# Mutations in a minibinder against an HTH araC/xylS-type domain-containing protein

The target was an HTH araC/xylS-type domain-containing protein from Chitinophagaceae.

Target sequence: MKKYICTAADRKKIIKAKDILDAEFNKPFSLNRLARKTGMNPTKLCELFKETQLFTPYEFLIELRAEEAIELLLKTKLRIYEIARKCGYATTEPFSKMYKRHTGMAPSKWRKLQLSAPKGTYPLIMKPLLPARYRNI

Starting binder sequence: MSRNERRDAWLEALKRPPFREIHERVAREHRASPEERRLVLIALMSFLRRNYPDGGEPNPSEEEVREAVREAEELVRRRR

Structure prediction before any mutation:
């Protein structure tokens, strides 16, 4: 199995990749485009990104989208479709699938449980789904 | 602190005790596949984001450690 060695120059390119993903999290993902923008071979980018960040570039993007979705579900009354669009999904089905895979629960069900849960009584099952910035609300 | 700076702080926390040990323990106890090991990392990152949102150095209590373990186990369980 051939492994890439992560140089100082490669680390700079990984940082650039993270900045691009953060700025463009709501846009379509393309490993080839990200690699082109950072000046790194796509396979090398993916492997070194995963080695240094513990996640592939795509998984990193999904985490960014999930973070935004959680904020929007808690802080707004936007419909699930609107949140999906803001997170880079054209329709609700792929967004809900991503959200459930990432958080363990569909977004509409998650929001409903958060809104109906008594304060101070966090069922064990529900605790992992509540972002820390909203824990004391 | 930027979103990426906060994530860098959380990533570093995952490479150290107690979160590294939690990841290894949950993965071992559940005989986690490579994909499931990654789901444990996702769960622990979610825990860090919720409990240390400013990217500060984590110093979890024993209760917080047990909560992190339960969150990781739940995500693996729901995936299966």
């Amino acid at each position: 199995m051939k492994k890439y060695i992560c140089t100082a120059a490669d680390r700079k390119k990984i940082i650039k990749a993270k900045d691009i993903l953060d700025a463009e999290f709501n846009k379509p993902f393309s490993l080839n485009r990200l690699a082109r923008k950072t000046g790194m071979n796509p396979t090398k980018l993916c492997e070194l990104f995963k080695e240094t960040q513990l996640f592939t570039p795509y998984e990193f993007l999904i985490e960014l989208r999930a973070e935004e979705a959680i904020e929007l579900l808690l802080k707004t009354k936007l419909r699930i479709y609107e949140i999906a669009r803001k997170c880079g999904y054209a329709t609700t089905e792929p967004f809900s699938k991503m959200y459930k895979r990432h958080t363990g629960m569909a977004p509409s069900k998650w929001r409903k449980l958060q809104l109906s849960a008594p304060k101070g009584t966090y069922p064990l099952i529900m605790k992992p789904l509540l972002p820390a910035r909203y824990r004391n609300i | 602190m930027s979103r990426n700076e906060r994530r860098d702080a959380w990533l570093e926390a995952l490479k150290r005790p107690p979160f590294r040990e939690i990841h290894e323990r949950v993965a071992r106890e559940h005989r986690a596949s490579p994909e499931e090991r990654r789901l444990v990392l996702i769960a622990l990152m979610s825990f860090l984001r919720r409990n240390y949102p400013d990217g500060g150095e984590p110093n979890p209590s024993e209760e917080e450690v047990r909560e992190a373990v339960r969150e990781a186990e739940e995500l693996v369980r729901r995936r299966r």

All structures were generated by a model, and the effects on binding were predicted from them rather than measured.

## 1. Arg7Leu and Ala43Leu

With Arg7Leu and Ala43Leu, the design ranked far better than the start. In binder helix 1, Arg7 had lain against target Phe60 and Leu64 and formed a salt bridge with Glu63. Leu7 gave up the bridge but packed against all three, plausibly suiting this largely nonpolar patch. The pose shifted, bringing binder Arg3 against target Glu67 and Glu68. Position 43, in helix 3, had no consistent contact before or after, although neither mutation was tested alone. Both entered the baseline, the best design so far.

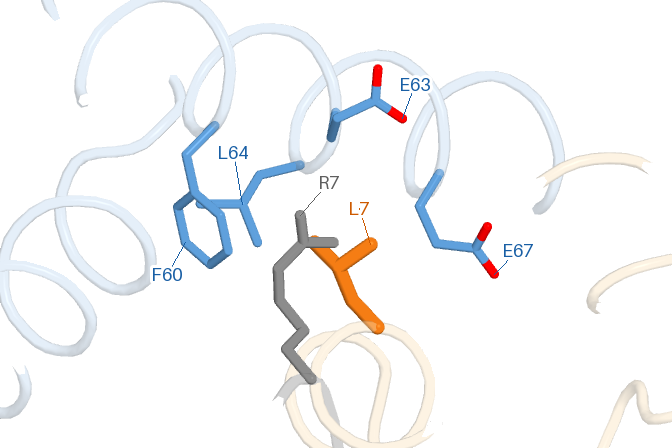
Arg7Leu with target Phe60, Glu63 and Leu64, showing the old side chain in gray, the new one in orange and target residues in blue. Only one of the repeated predictions is pictured each time, with dashes for its possible hydrogen bonds; the text counts only contacts that most of the models share.

## 2. Arg3Tyr

Arg3Tyr ranked lower than the baseline. Arg3 had formed salt bridges with target Asp22 and Glu68 and a hydrogen bond to the Asp22 backbone. Tyrosine instead hydrogen-bonded to target Glu63 and rested against Glu67. The binder moved and its Leu7 lost target Glu63 and Leu64, so the cost may have come from disturbed packing nearby.

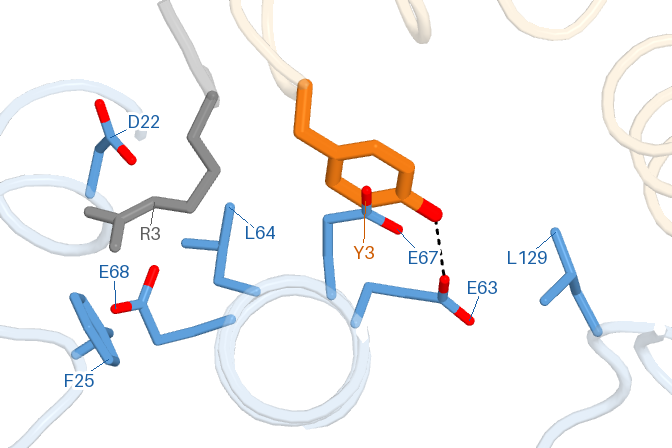
Arg3Tyr with target Asp22, Glu63, Glu67 and Glu68.

## 3. Leu41Phe and Arg78Tyr

Leu41Phe with Arg78Tyr came out far behind in the prediction. In the baseline, Leu41 in helix 3 sat against target Leu54 and Phe55, and Arg78 in helix 4 touched target Pro131. The mutant could not be placed reliably on the target, leaving its contacts unknown.

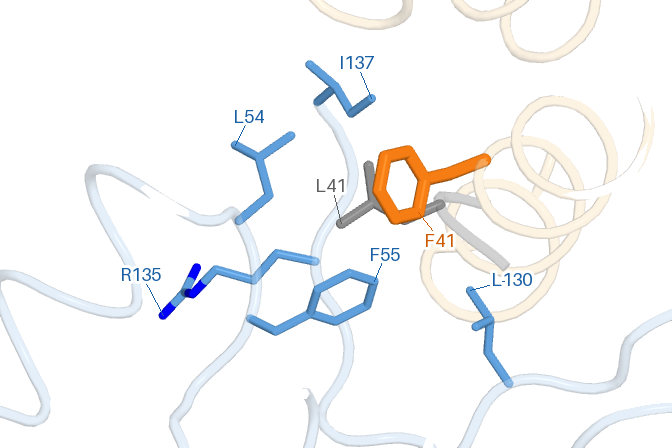
Leu41Phe with target Leu54, Phe55 and Leu130.

## 4. Leu41Phe and Arg79Lys

Pairing Leu41Phe with Arg79Lys gave a design that ranked far worse. Again, no dependable pose emerged. Binder Arg79 had no regular target contact and lysine preserved its charge, making the larger side chain at position 41 the likelier cause.

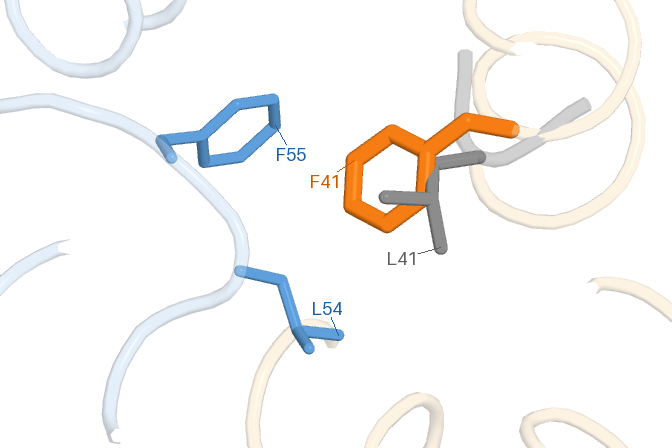
Leu41Phe with target Leu54 and Phe55.

## 5. Trp10Phe and Leu11Pro

The design carrying Trp10Phe and Leu11Pro ranked far lower. Trp10 had touched target Glu67, and Leu11 target Phe55 and Phe60, but the mutant's placement was uncertain. Proline lacks a backbone amide hydrogen and may have disrupted helix 1, although its effect was not separated from that of Trp10Phe.

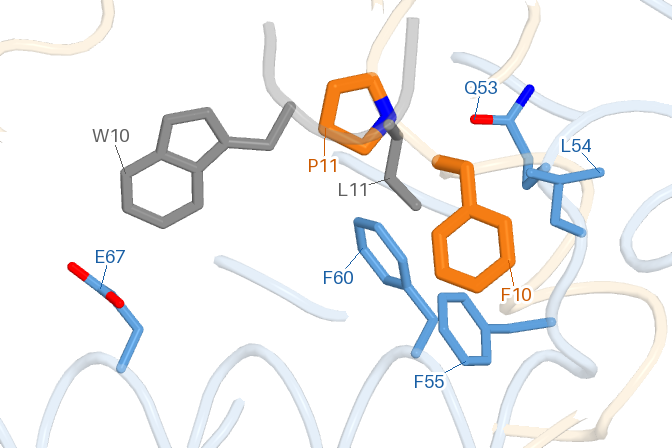
Leu11Pro and Trp10Phe, superimposed on the baseline pose, with target Phe55, Phe60 and Glu67.

## 6. Leu41Phe and Arg77Glu

Leu41Phe combined with Arg77Glu ranked far worse. No reliable pose was found, and binder Arg77 had made no lasting target contact. Leu41Phe had now given the same result with three different partners, suggesting that the space beside target Leu54 and Phe55 accommodated leucine better than a rigid aromatic ring.

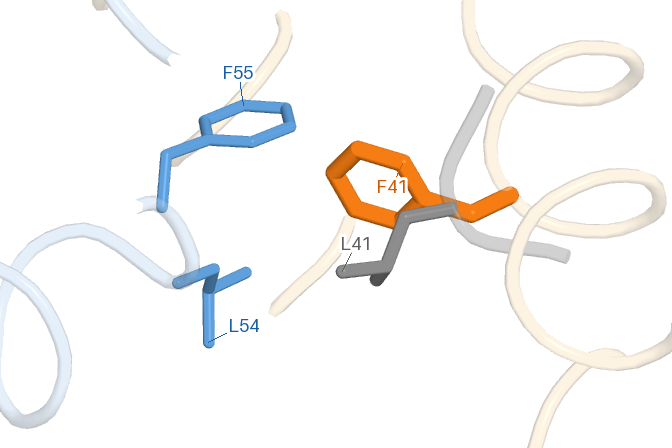
Leu41Phe shown with target Leu54 and Phe55.

## 7. Lys15Val

Lys15Val came out behind in the prediction. Lys15, in helix 1, had hydrogen-bonded to the backbone of target Thr52 and lain along Leu54. Valine kept neither contact, probably because it is short and nonpolar. In the altered pose, binder Leu11 also moved from target Phe55 and Phe60 to Leu54.

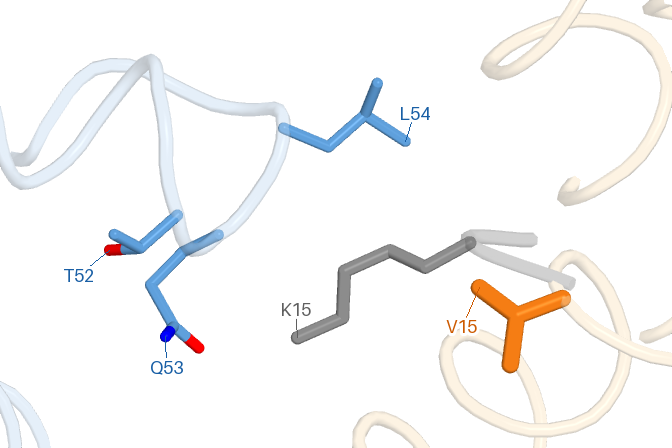
Lys15Val with target Thr52, Gln53 and Leu54.

## 8. Lys15Ile and Arg79Asp

Together, Lys15Ile and Arg79Asp ranked far lower. Ile15 still reached target Leu54 but lost the hydrogen bond to Thr52, while Asp79 gained contact with target Tyr134 and the pose changed. Both replacements of Lys15 removed that bond, so it may have mattered in this baseline. The charge reversal at position 79 could also have contributed.

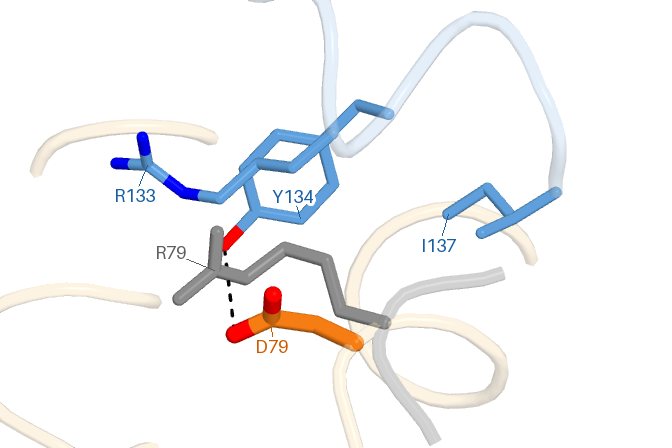
Arg79Asp with target Arg133, Tyr134 and Ile137.

## 9. Met45Tyr

Met45Tyr ranked higher and was carried into the baseline. Met45, in helix 3, had only grazed target Glu63, whereas tyrosine settled against Leu54 and Phe55. Its broad ring probably covered this hydrophobic patch more effectively. As the pose adjusted, binder Leu7 gained contact with target Glu67, and binder Leu11 traded target Phe55 and Phe60 for Leu54.

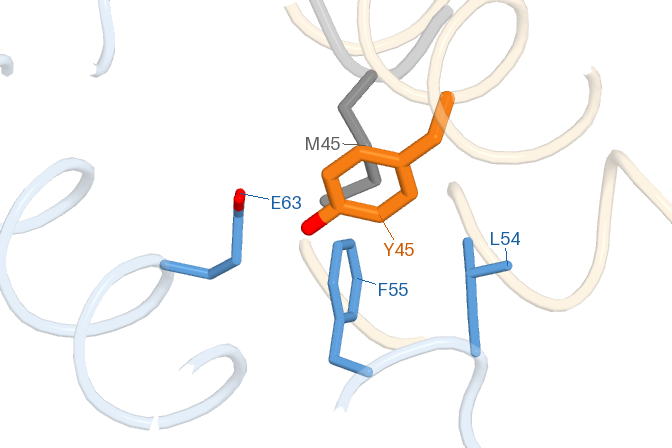
Met45Tyr with target Leu54, Phe55 and Glu63.

## 10. Asn4Arg and Leu11Gln

Asn4Arg with Leu11Gln came out ahead in the prediction and became the baseline. Asn4 had touched only target Asp22. Arg4 kept that contact, formed a salt bridge with target Asp19 and lay against Lys18 despite their like charges. Gln11 replaced leucine's packing on target Leu54 with hydrogen bonds to Lys18 and the Gln53 backbone. Long polar side chains appeared to suit this polar region, though the gain could not be assigned to either. Binder helix 3 also gained contacts with target Pro128, Leu130 and Pro131.

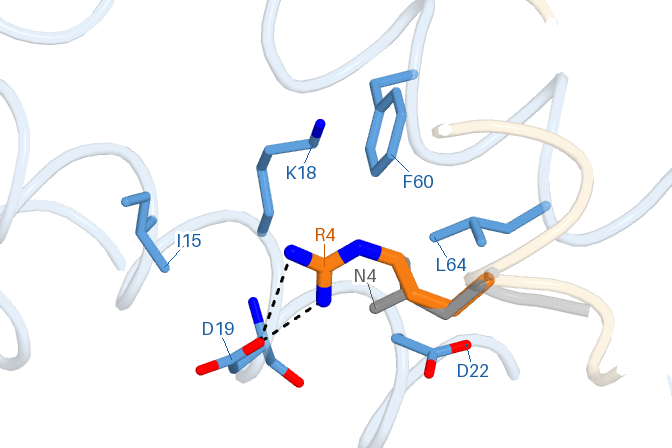
Asn4Arg with target Lys18, Asp19 and Asp22.

## 11. Tyr45Arg

Tyr45Arg ranked far worse. Arginine left target Leu54 and Phe55 to form salt bridges with Glu63 and Glu67 and a hydrogen bond with His102. The binder shifted, separating its Leu7 from target Phe60 and breaking the hydrogen bond from its Gln11 to target Lys18. The new polar contacts apparently did not compensate for the lost packing.

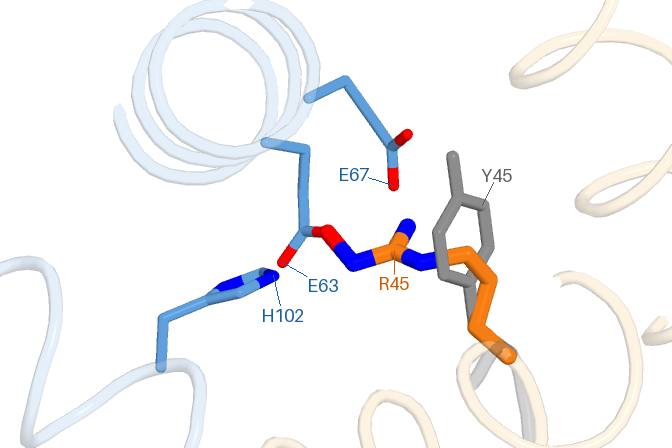
Tyr45Arg, with the previous binder superimposed on the new pose, and target Glu63, Glu67 and His102.

## 12. Pro53Ile and Glu67Val

Pro53Ile and Glu67Val put the design far behind in the prediction. Pro53, in a binder loop, had no stable target contact, and isoleucine merely brushed target Tyr122. Binder Glu67, in helix 4, had rested against target Lys127, a contact valine lost. These modest changes did not readily explain so large a drop. Loss of loop rigidity or of a negative charge near the lysine may have contributed.

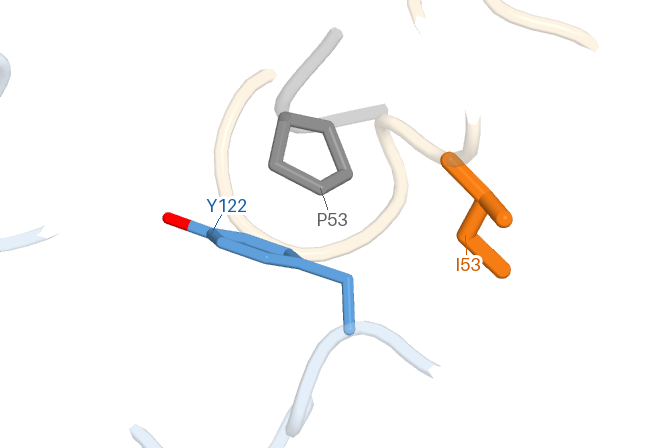
Pro53Ile, with the previous binder superimposed on the new pose, and target Tyr122.

## 13. Arg3Pro and Leu39Gln

With Arg3Pro and Leu39Gln, the design ranked about level with the baseline and was not kept. Pro3 lost the salt bridges to target Asp22 and Glu68 but sat against target Glu67, Glu68 and Glu71. Position 39 exchanged packing on target Leu130 for a marginal contact with Tyr134. The Arg3 bridges thus seemed dispensable here, and proline is often tolerated at the start of a helix.

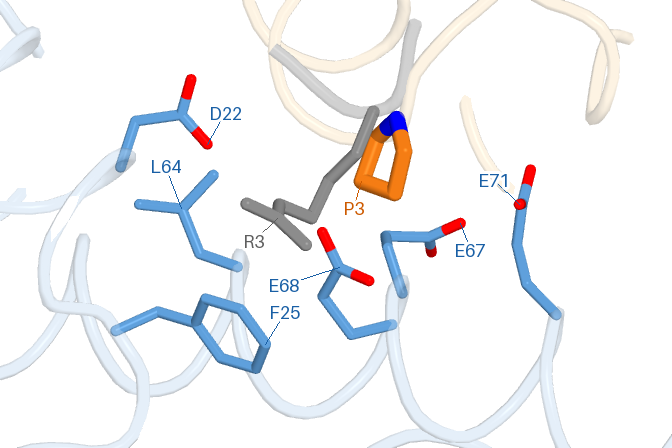
Arg3Pro with target Asp22, Glu67, Glu68 and Glu71.

## 14. Asn51His

Asn51His left the ranking essentially unchanged, and the baseline stood. Asn51 had no persistent target contact, whereas histidine reached target Pro123. Elsewhere, binder helix 3 gained contacts with target Leu129 and His102 but lost others with Leu54, Leu130 and Pro131, so the changes may have cancelled out.

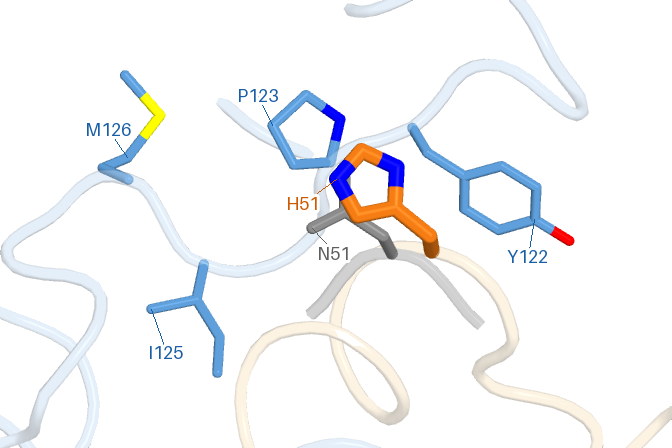
Asn51His with target Tyr122, Pro123 and Met126.

## 15. Arg6Tyr

The Arg6Tyr design ranked far lower. Arg6, in helix 1, had formed salt bridges with target Glu67 and Glu71. Tyrosine scarcely reached the former, and the pose shifted. A neutral ring was probably a poor substitute for a positive charge at this acidic patch.

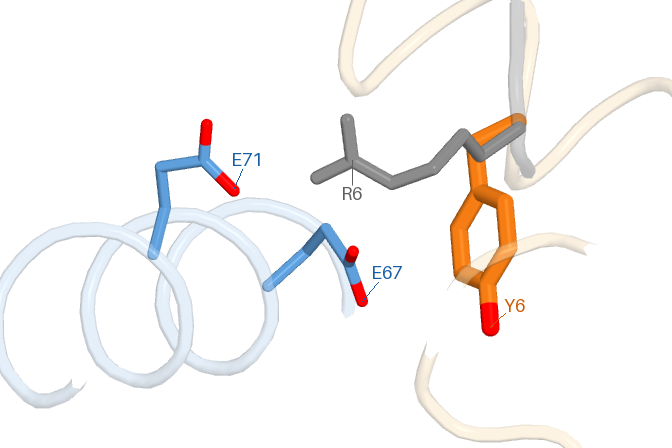
Arg6Tyr with target Glu67 and Glu71.

## 16. Ile42Phe and Glu67Tyr

Ile42Phe plus Glu67Tyr ranked far worse. Ile42, in helix 3, had nestled among target Leu54, Phe55, Leu130 and Tyr134. Phenylalanine instead met His102 and Leu129, and binder Arg38 lost its packing on target Lys50 and Leu54 and its hydrogen bond to the Leu54 backbone. The ring may have been too bulky for the original site. However, binder Tyr67 lost contact with target Lys127, as valine had, so either mutation could have been responsible.

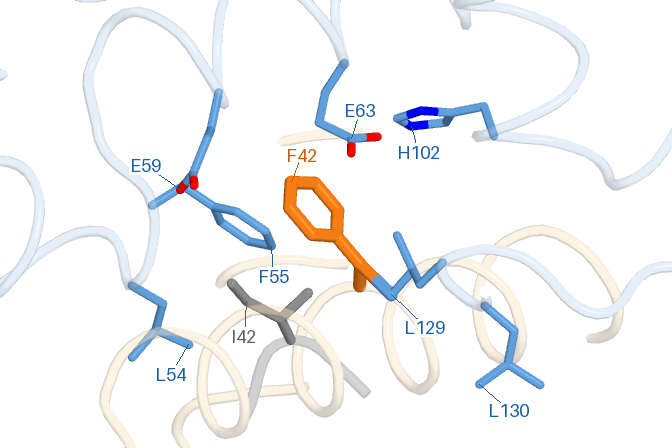
Ile42Phe with target Leu54, Phe55, His102 and Leu129.

## Final design and target preferences

Design 10 was the best overall and ranked far better than the start. It carried Asn4Arg, Arg7Leu, Leu11Gln, Ala43Leu and Met45Tyr, and its interface was predicted with confidence.

Final binder sequence: MSRRERLDAWQEALKRPPFREIHERVAREHRASPEERRLVLILLYSFLRRNYPDGGEPNPSEEEVREAVREAEELVRRRR

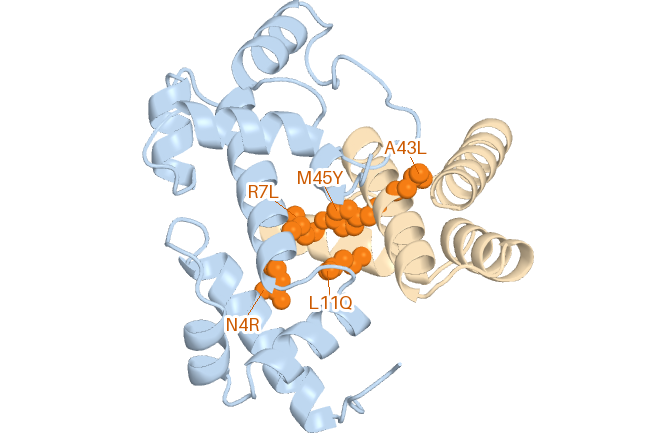
The final complex, with the target in pale blue, the binder in pale orange and side chains that differ from the start as orange spheres.

The predictions favored hydrophobic packing bordered by polar contacts. On binder helix 1, this meant leucine at position 7 against target Phe60 and Leu64, and a positive charge at 6 facing target Glu67 and Glu71. Arginine at 4 and glutamine at 11 were favored as a pair, reaching target Lys18, Asp19 and Gln53. On helix 3, the preferred cover for target Leu54 and Phe55 was tyrosine at 45 with aliphatic side chains at 41 and 42. Helices 3 and 4 also lined the target loop from Met126 to Pro131.

The predictions disfavored tyrosine at binder positions 3 and 6, arginine at 45 and valine at 15. On the less direct evidence of paired mutations, they also argued against phenylalanine at 41 or 42, proline at 11 and replacement of binder Glu67 with valine or tyrosine.